# Single and Paired Edits in a Minibinder against Pyridoxamine 5'-Phosphate Oxidase

The target was pyridoxamine 5'-phosphate oxidase from *Desulfurella*, of which the sequence shown may be a single domain.

Target sequence: MNLKEFFENAKGTGILATADSSGNVDIALYAKPFVIDEKTIAFIMLNKLSYANIQSNPKAAYMFLQENYQGKRFYLKKIKEEKDQNKINEMLRHKYDDPEVLAQEKALVYFEVEKELPILVK

Starting minibinder: NSPLTREEMREIILEMIKEAKPNAKPSVEFPEIEPPFTKEQLKELALEAAKAAVLFAKGDTADQVAKKLQ

Modelled complex:
């Protein structure tokens, strides 16, 4: 199953774990990403600790959980980002009209999916 | 079995980060939404995610991390 098929109708949310070079871990909640192509997803990231961590350590783990323990674990590597606020906000206007969200500095961060694993279910 | 509160989720995530790397400075970033994780689901996902992030910071590849955490 490809990334687009998996995320297109997925209902769930996830956690993104990042760390700095000393291994100081940040865990943040992230809803499903934008699917860019067969191996690339993107998150809109605010200027917070998870974003800072991936500047020096581009690898991250994203654990996405759906109902009934459905979901996937993703190991990611940052490959590029887009910081044009007008472009990013235009993407968001079709989904969000909240002025507080639109005013915050954001980056669209592109990650290559290096490994895709099923949720280990109990 | 009531849903986890924001504070309960924060505590669980912090515990799992500390389990993955005891002397690290942990951090949790919560948006205003609260996902419907059970306690068991959150513990499992947070611990694995934290361990993976630590190993990535040490320079492990995705394949190495998957092998170590299987």
């Amino acid at each position: 199953m490809n990334l687009k098929e998996f995320f297109e109708n997925a209902k769930g949310t996830g956690i993104l774990a990042t760390a700095d070079s000393s291994g100081n871990v940040d865990i943040a909640l992230y809803a499903k990403p934008f699917v860019i192509d067969e191996k690339t997803i993107a998150f809109i990231m605010l200027n917070k600790l998870s974003y800072a961590n991936i500047q020096s350590n581009p690898k991250a783990a994203y654990m996405f959980l759906q109902e009934n323990y459905q979901g996937k674990r993703f190991y990611l590597k940052k490959i590029k980002e887009e910081k044009d606020q007008n472009k990013i906000n235009e993407m968001l206007r079709h989904k969000y009209d909240d002025p507080e969200v639109l005013a915050q500095e954001k980056a669209l961060v592109y990650f290559e999916v290096e490994k895709e694993l099923p949720i280990l279910v109990k | 079995n009531s849903p986890l509160t924001r504070e309960e989720m924060r505590e669980i995530i912090l515990e799992m980060i500390k389990e993955a790397k005891p002397n690290a400075k942990p951090s949790v970033e919560f948006p205003e939404i609260e996902p419907p994780f059970t306690k068991e689901q959150l513990k499992e996902l947070a611990l694995e995610a934290a361990k993976a992030a630590v190993l990535f910071a040490k320079g492990d590849t995705a394949d190495q991390v998957a092998k170590k955490l299987q």

Both the complexes and the effects on binding described here were computed, not measured, so whether any of these designs truly binds remains unknown.

## A49W

Ala49 sat in the second helix of the binder, where its small side chain rested against Met63 of the target. The edit replaced it with tryptophan, the largest side chain available. Engineered into the parent sequence, A49W was predicted to loosen binding to the target, and the parent was kept. In the model, Trp49 reached more of the target than alanine had, touching Ile15, Ala17, Ala61 and Met63. Elsewhere, however, Gln41 and Leu45 of the binder both lost their contact with Leu65, and Pro35 lost Leu29 while Ile33 gained it. A likely reason is size: the bulky ring may have won its own contacts at the expense of its neighbors'.

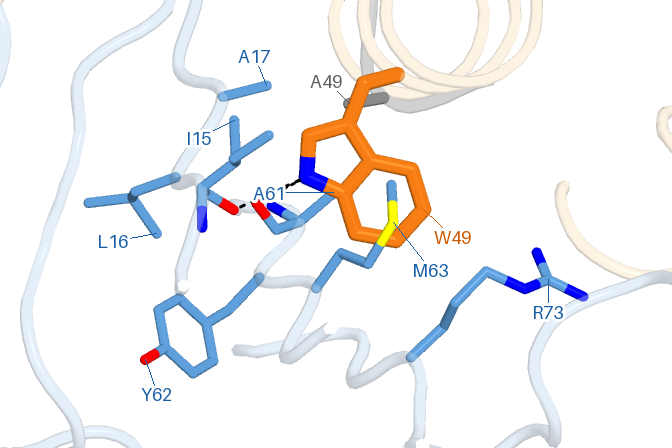
Close-up of A49W, with the old side chain in gray, the new one in orange and target residues including Ile15, Ala17, Ala61 and Met63 in blue. These views use one predicted model apiece and draw its polar contacts as dashes; only those that persist from model to model count as bonds in the text.

## P31D

Pro31 lay in the loop between the binder's first strand and second helix, in contact with Leu29 of the target. The edit put a negatively charged aspartate in its place. P31D against the parent sequence: much weaker predicted binding, so the edit was dropped. The complex could no longer be modelled with confidence, and no contacts can be assigned to Asp31. The probable difficulty was charge, since a carboxylate gains little beside the nonpolar side chain of Leu29 and gives up favorable contact with water.

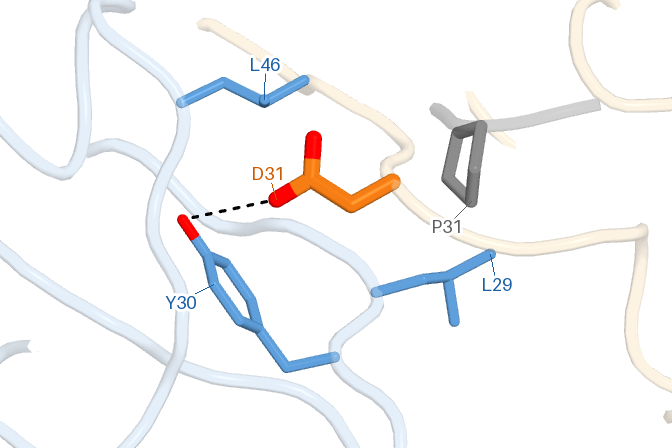
Close-up of P31D beside target residues Leu29, Tyr30 and Leu46.

## K25S

Lys25 occupied the loop just before the binder's first strand. Its backbone hydrogen-bonded to Asn24 of the target, and its side chain lay against the same residue. The edit exchanged the long, positively charged chain for the short, polar one of serine. K25S was predicted to have no real effect on binding, and the parent sequence stood. Ser25 kept the backbone hydrogen bond to Asn24 but lost the side-chain packing. This suggests that the lysine side chain contributed little here and that the backbone contact, which either residue can make, mattered more.

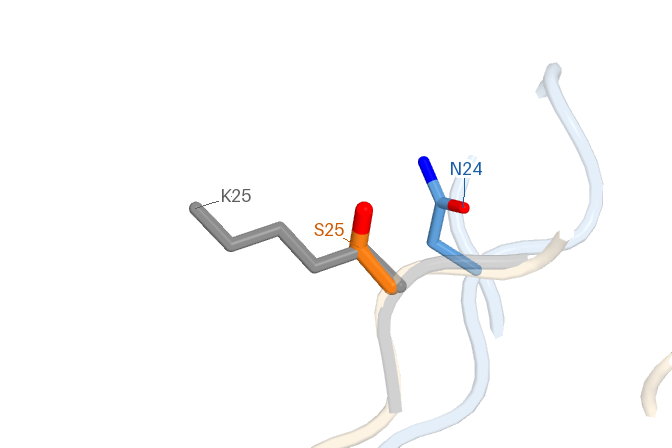
Close-up of K25S at target residue Asn24.

## E48D

Glu48, in the second helix, packed on Met63 and Arg73 of the target and formed a salt bridge with Arg73. The edit to aspartate kept the negative charge but shortened the side chain by one carbon. Engineered into the parent sequence, E48D was predicted to loosen binding severely, and it was not carried forward. No confident arrangement of the complex emerged, so the fate of the salt bridge is unknown. The contacts alone do not explain so large a loss from so small a chemical change.

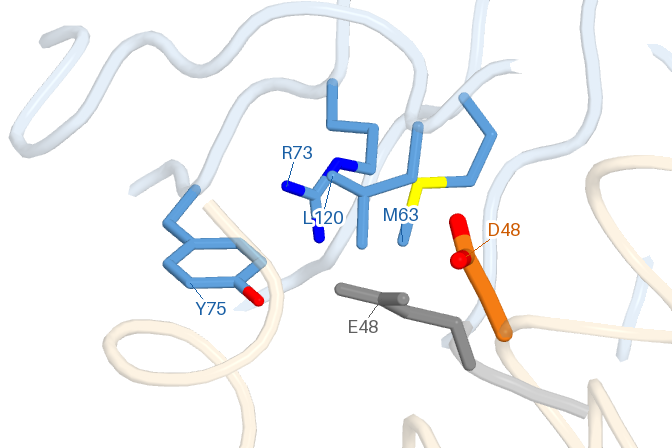
Close-up of E48D, laid onto the earlier design's pose, with target residues Met63, Arg73, Tyr75 and Leu120.

## E48T with F56Y

Two edits were made together in the second helix. E48T replaced the glutamate that bridged to Arg73 with a shorter, uncharged residue. F56Y added a hydroxyl group to the ring that packed on Lys59, Ala60 and Tyr75 of the target. The pair against the parent sequence: far weaker predicted binding, and neither edit was retained. Once more the complex lacked a reliable model, leaving no contacts for Thr48 or Tyr56. Because the edits were tested only as a pair, the loss cannot be assigned to either one.

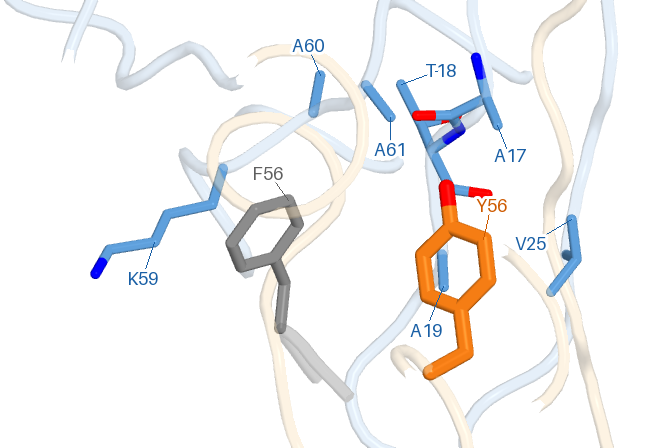
Close-up of F56Y, laid onto the earlier design's pose, with target residues including Lys59, Ala60, Ala17 and Val25.

## K21N with E34D

This variant also combined two edits, both in loops of the binder. Lys21 packed on Gly23 of the target, and K21N replaced it with a shorter, neutral amide. Glu34 had no steady contact with the target, and E34D shortened it while keeping its charge. Together, K21N and E34D were predicted to improve binding, and both entered the parent sequence. The side chain of Asn21 now hydrogen-bonded to the backbone of Gly23, whereas Asp34 still touched nothing consistently. The new hydrogen bond is a plausible source of the gain, but the edits were never separated and the credit remains open.

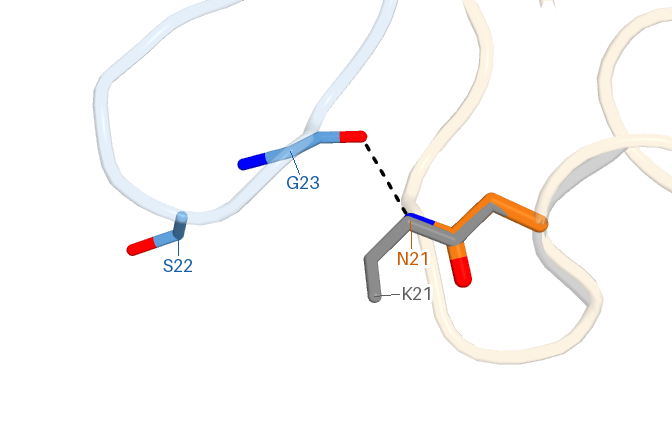
Close-up of K21N near target residues Ser22 and Gly23.

## E48P

In the updated parent sequence, Glu48 packed on Met63 and Arg73, kept its salt bridge with Arg73 and also hydrogen-bonded to Tyr75. The edit to proline removed the charge and all of that polar bonding, and it placed a residue that usually disfavors helices within a helix. Engineered into the parent sequence, E48P was nevertheless predicted to tighten binding, and it was carried forward. Pro48 retained only the contact with Met63. Nearby, Phe37 gained Leu29, Leu45 gained Ile15, and contact with Thr13 passed from Pro35 to Pro36. The inference is that a compact nonpolar residue suited Met63, and that the salt bridge was not essential.

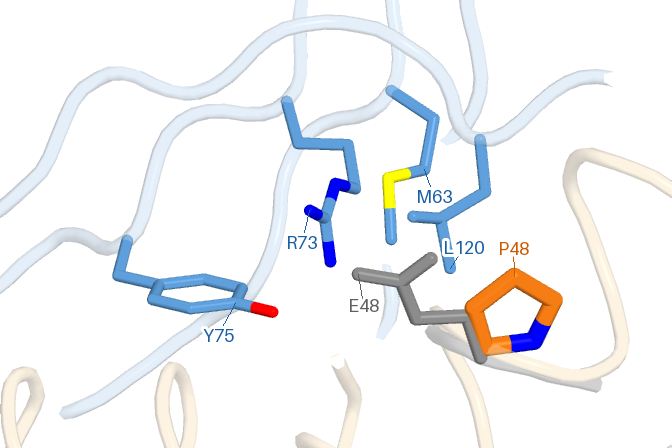
Close-up of E48P with target residues Met63, Arg73, Tyr75 and Leu120.

## D63E

Asp63, in the third helix, formed a salt bridge with Lys115 of the target. The edit to glutamate lengthened the side chain by one carbon without altering its charge. D63E against the parent sequence: equivalent by prediction, and the parent was left unchanged. Glu63 made the same salt bridge, and Pro35 additionally touched Leu29. Lys115 seemingly needed an opposite charge within reach, which either acid could supply.

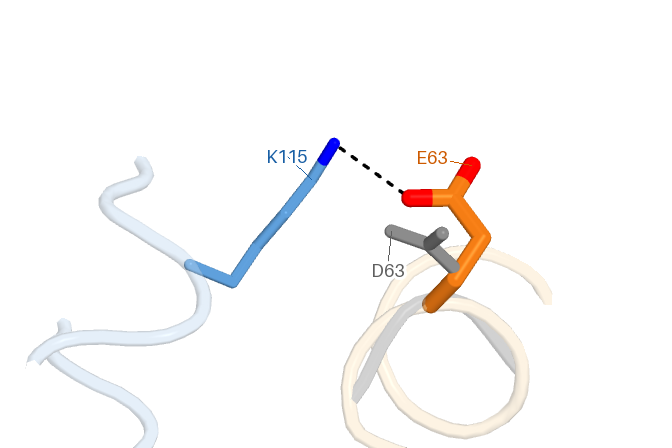
Close-up of D63E at target residue Lys115.

## F30L

Phe30 followed the first strand of the binder and packed on Ile27, Ala28 and Leu29 of the target. The edit traded its aromatic ring for a smaller, aliphatic side chain. F30L was predicted to improve binding, and Leu30 joined the parent sequence. The new residue touched only Leu29. Ala24 gained a contact with Asn24 of the target, while Glu29 lost one with Leu49. With fewer direct contacts than before, the interface does not account for the gain, although leucine did remain a sound nonpolar match for Leu29.

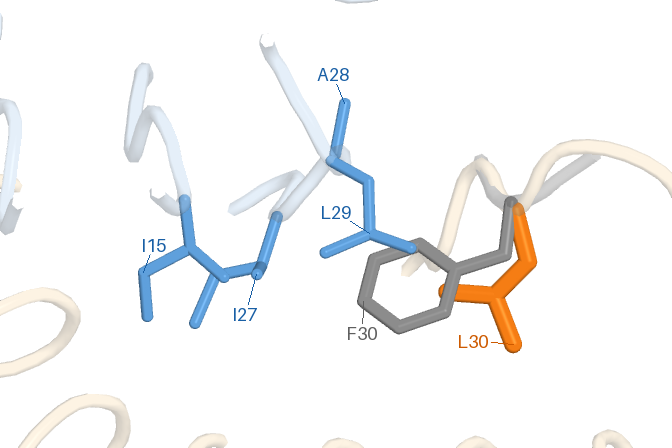
Close-up of F30L near target residues Ile15, Ile27, Ala28 and Leu29.

## P31G

Position 31 was revisited in the improved background, where Pro31 still packed on Leu29. This edit removed the side chain altogether by introducing glycine. Engineered into the parent sequence, P31G was predicted to tighten binding, and it was adopted. Gly31 had no steady contact of its own. Pro35 instead packed on both Thr13 and Leu29, while Pro36 gave up Thr13. One reading is that the loss of bulk let the loop settle more favorably and that the proline's own contact was expendable.

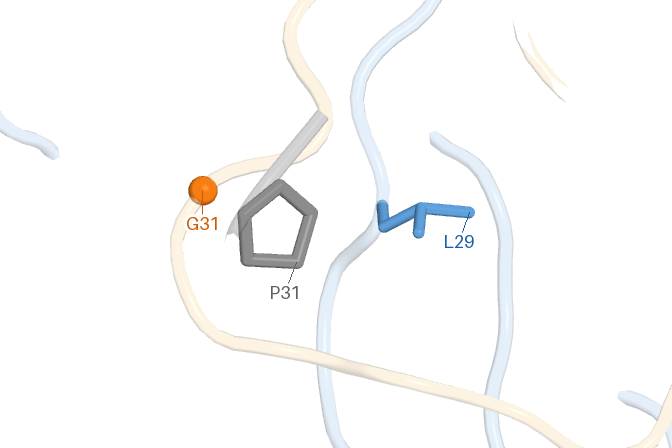
Close-up of P31G at target residue Leu29.

## E32K

Glu32, in the same loop, made no steady contact with the target. The edit to lysine reversed its charge. E32K against the parent sequence: equivalent in predicted binding, so glutamate stayed. Lys32 formed a salt bridge with Glu100 of the target, as its opposite charge allowed. Meanwhile Glu29 of the binder gained packing on Lys48 but lost its hydrogen bond to the backbone of Ser50. The new bridge may have been offset by that loss, or may simply have been worth little at an exposed site.

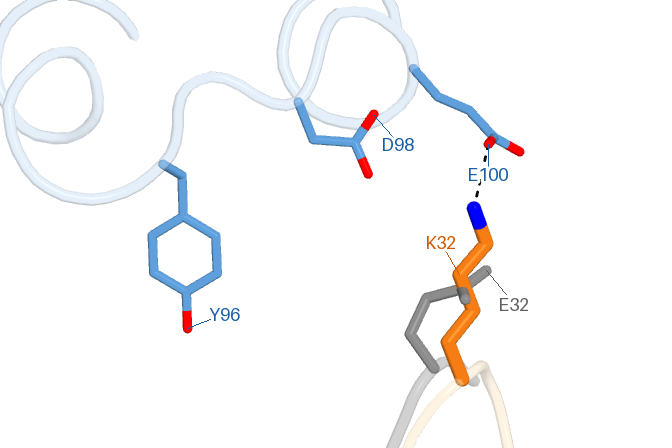
Close-up of E32K with target residues Tyr96, Asp98 and Glu100.

## A52R

Ala52 faced the target from the second helix, its methyl group resting on the ring of Tyr75. The edit introduced arginine, which is long and positively charged. A52R was predicted to weaken binding drastically, and it was rejected. No dependable model of the complex resulted, so Arg52 has no contacts to report. The likeliest cause is bulk, as the space that held a methyl group against Tyr75 probably could not take so large a side chain.

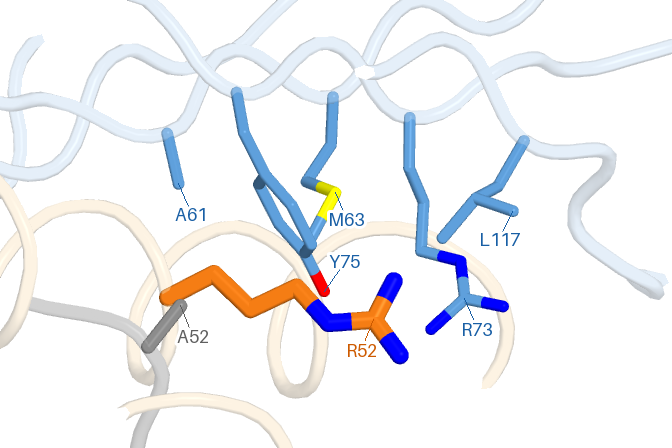
Close-up of A52R, laid onto the earlier design's pose, with target residues including Ala61, Met63, Arg73 and Tyr75.

## L30M

Leu30, introduced earlier in place of phenylalanine, packed on Leu29 of the target. The edit to methionine offered a longer, more flexible side chain that was still nonpolar. Engineered into the parent sequence, L30M was predicted to preserve binding, and leucine was kept. Met30 also packed on Leu29, and Glu29 gained a contact with Lys48. The similar polarity of the two side chains probably explains why they were interchangeable.

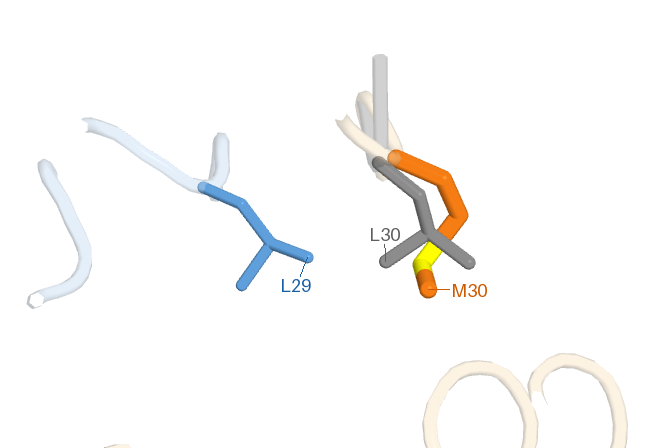
Close-up of L30M at target residue Leu29.

## A57N

Ala57, near the end of the second helix, came only marginally close to Ala19, Asp20, Ser21, Gly23 and Asn57 of the target. The edit to asparagine added a polar amide. A57N against the parent sequence: equivalent, according to the prediction, and alanine remained. The binder's Asn57 packed on Gly23 and hydrogen-bonded to the target's own Asn57. That bond may have done no more than repay the cost of withdrawing two polar groups from water.

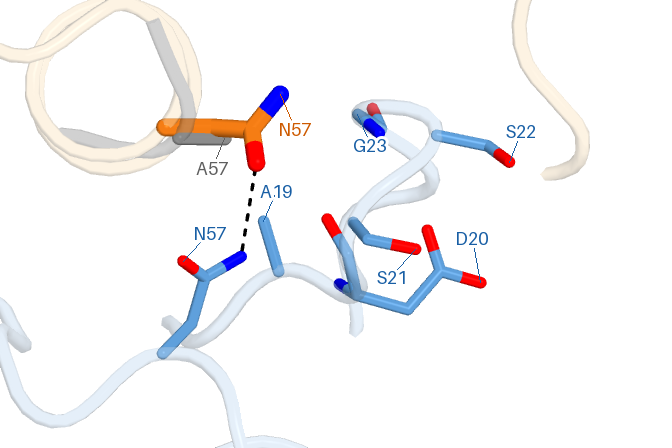
Close-up of A57N with target residues including Gly23, Asn57, Asp20 and Ser21.

## L45M

Leu45, in the second helix, packed on Ile15, Met63 and Leu65 of the target. The edit replaced it with methionine, another nonpolar residue. L45M was predicted to have no appreciable effect on binding, and the parent sequence was retained. Met45 kept all three contacts and added Ile119. This patch apparently called for nonpolar character more than for one particular shape.

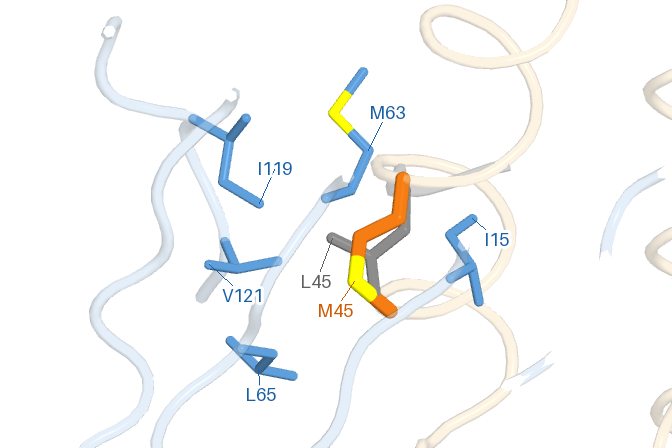
Close-up of L45M among target residues Ile15, Met63, Leu65, Ile119 and Val121.

## A50I with T61S

Two edits were again combined. Ala50, in the second helix, came only loosely near Ala17, Val25 and Ile27 of the target, and A50I enlarged it. Thr61, in the loop before the third helix, made slight contact with Lys59, and T61S trimmed away its methyl group. Engineered together into the parent sequence, the edits were predicted to loosen binding, and both were set aside. Ile50 packed on Val25 and Ile27, and Ser61 stayed as peripheral as threonine had been. Phe37 gained Ile15, but Pro48 lost Met63. The added bulk may have disturbed the helix's fit, though the paired test cannot show which edit was responsible.

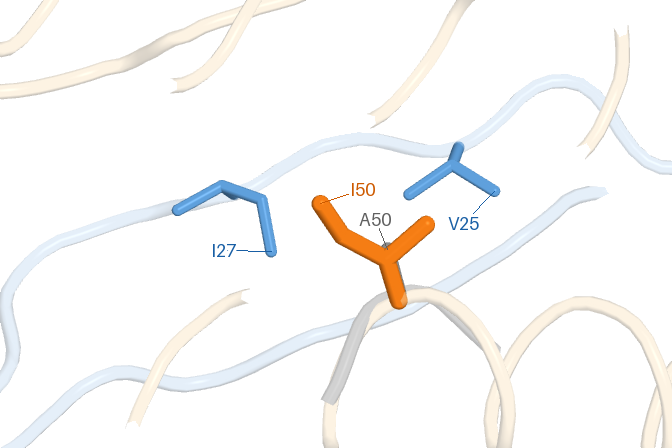
Close-up of A50I near target residues Val25 and Ile27.

## S27L

Ser27 lay in the binder's first strand. It shared backbone hydrogen bonds with Val25 and Ile27 of the target, and it also hydrogen-bonded to and packed on Asp26. The edit to leucine replaced a small polar side chain with a larger nonpolar one. S27L against the parent sequence: equivalent in predicted binding, and serine was kept. Leu27 packed on Leu49 instead, and the earlier bonds were gone. Glu29 lost its backbone pairing with Ile27 but also its unfavorable closeness to the like-charged Asp26. Met9, Lys25 and Val28 gained contacts with Leu29, Asn24 and Asp26, respectively. Nonpolar gains seem to have balanced polar losses.

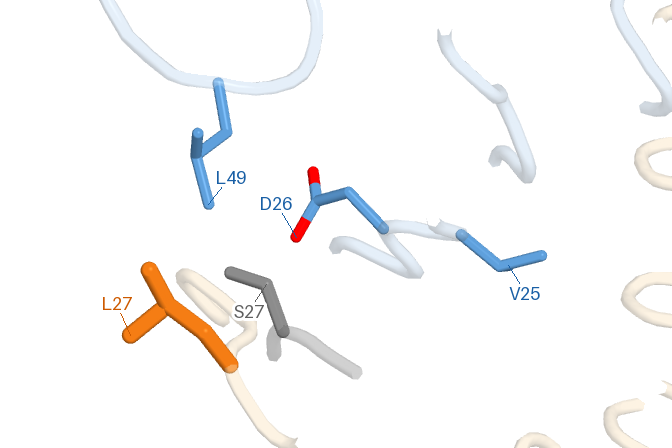
Close-up of S27L with target residues Val25, Asp26 and Leu49.

## A52P

The edit returned to Ala52, still packed on Tyr75, and replaced it with proline. A52P was predicted to weaken binding very markedly, and alanine was retained. The complex again had no trustworthy model, so Pro52 cannot be assigned any contacts. Proline's poor fit within helices is a possible cause, though Pro48 had been accepted in this same helix, so the effect must depend on position.

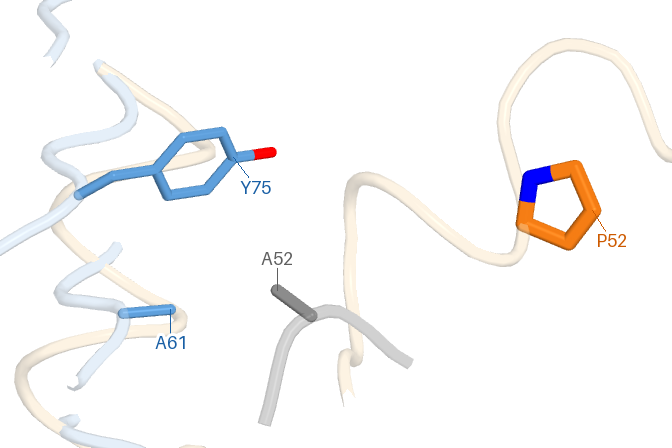
Close-up of A52P, laid onto the earlier design's pose, with target residues Ala61 and Tyr75.

## The resulting design

The best design was therefore the parent sequence carrying K21N, E34D, E48P, F30L and P31G. Its predicted binding was far stronger than that of the starting minibinder, and its interface was modelled with confidence.

Final design: NSPLTREEMREIILEMIKEANPNAKPSVELGEIDPPFTKEQLKELALPAAKAAVLFAKGDTADQVAKKLQ

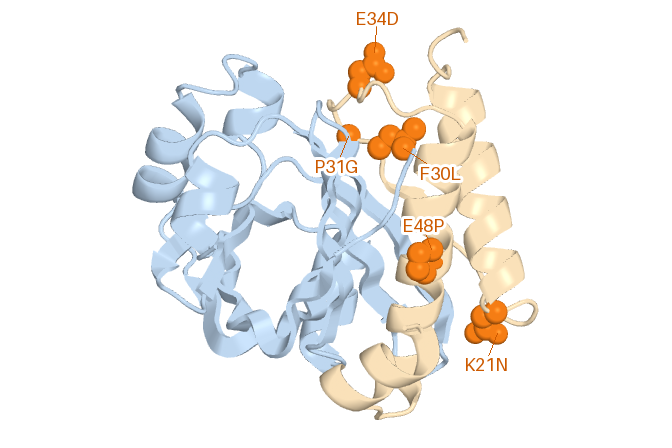
The whole final complex, with the target in pale blue, the binder in pale orange and the side chains that differ from the start shown as orange spheres.

## What this target wants from a binder

The predictions favor a binder that lines the target's exposed strand and covers the neighboring nonpolar surface with a closely fitted helix. Along the strand, Ser27 and Glu29 paired with the backbone of Val25, Ile27 and Leu29. Leucine at position 27 was tolerated despite losing such bonds, so the pairing there appears useful but replaceable. Ile13 and Ile17 supplied nonpolar contacts to Val25 and Ile27, though neither was varied.

In the second helix, position 45 favored a nonpolar side chain, either leucine or methionine, against Ile15, Met63 and Leu65. Positions 49 and 52 favored alanine: tryptophan was worse at the first, and arginine and proline were far worse at the second. Phe56 offered an aromatic face to Lys59, Ala60 and Tyr75, but its only edit was paired with another. At position 48 proline was preferred to glutamate. Aspartate failed there, as did threonine in a paired test, so losing the salt bridge to Arg73 cannot by itself explain those failures.

In the loops, position 30 favored leucine or methionine against Leu29, while position 31 favored glycine over proline and strongly disfavored aspartate. Asparagine at position 21 may help by bonding to Gly23, a benefit not separated from that of E34D. At position 63, either acidic residue served Lys115.

The predictions thus advise against charge beside Leu29 and against bulk where the second helix lies close to the target. They also suggest that an added contact, even a salt bridge or hydrogen bond, should not be assumed to strengthen binding.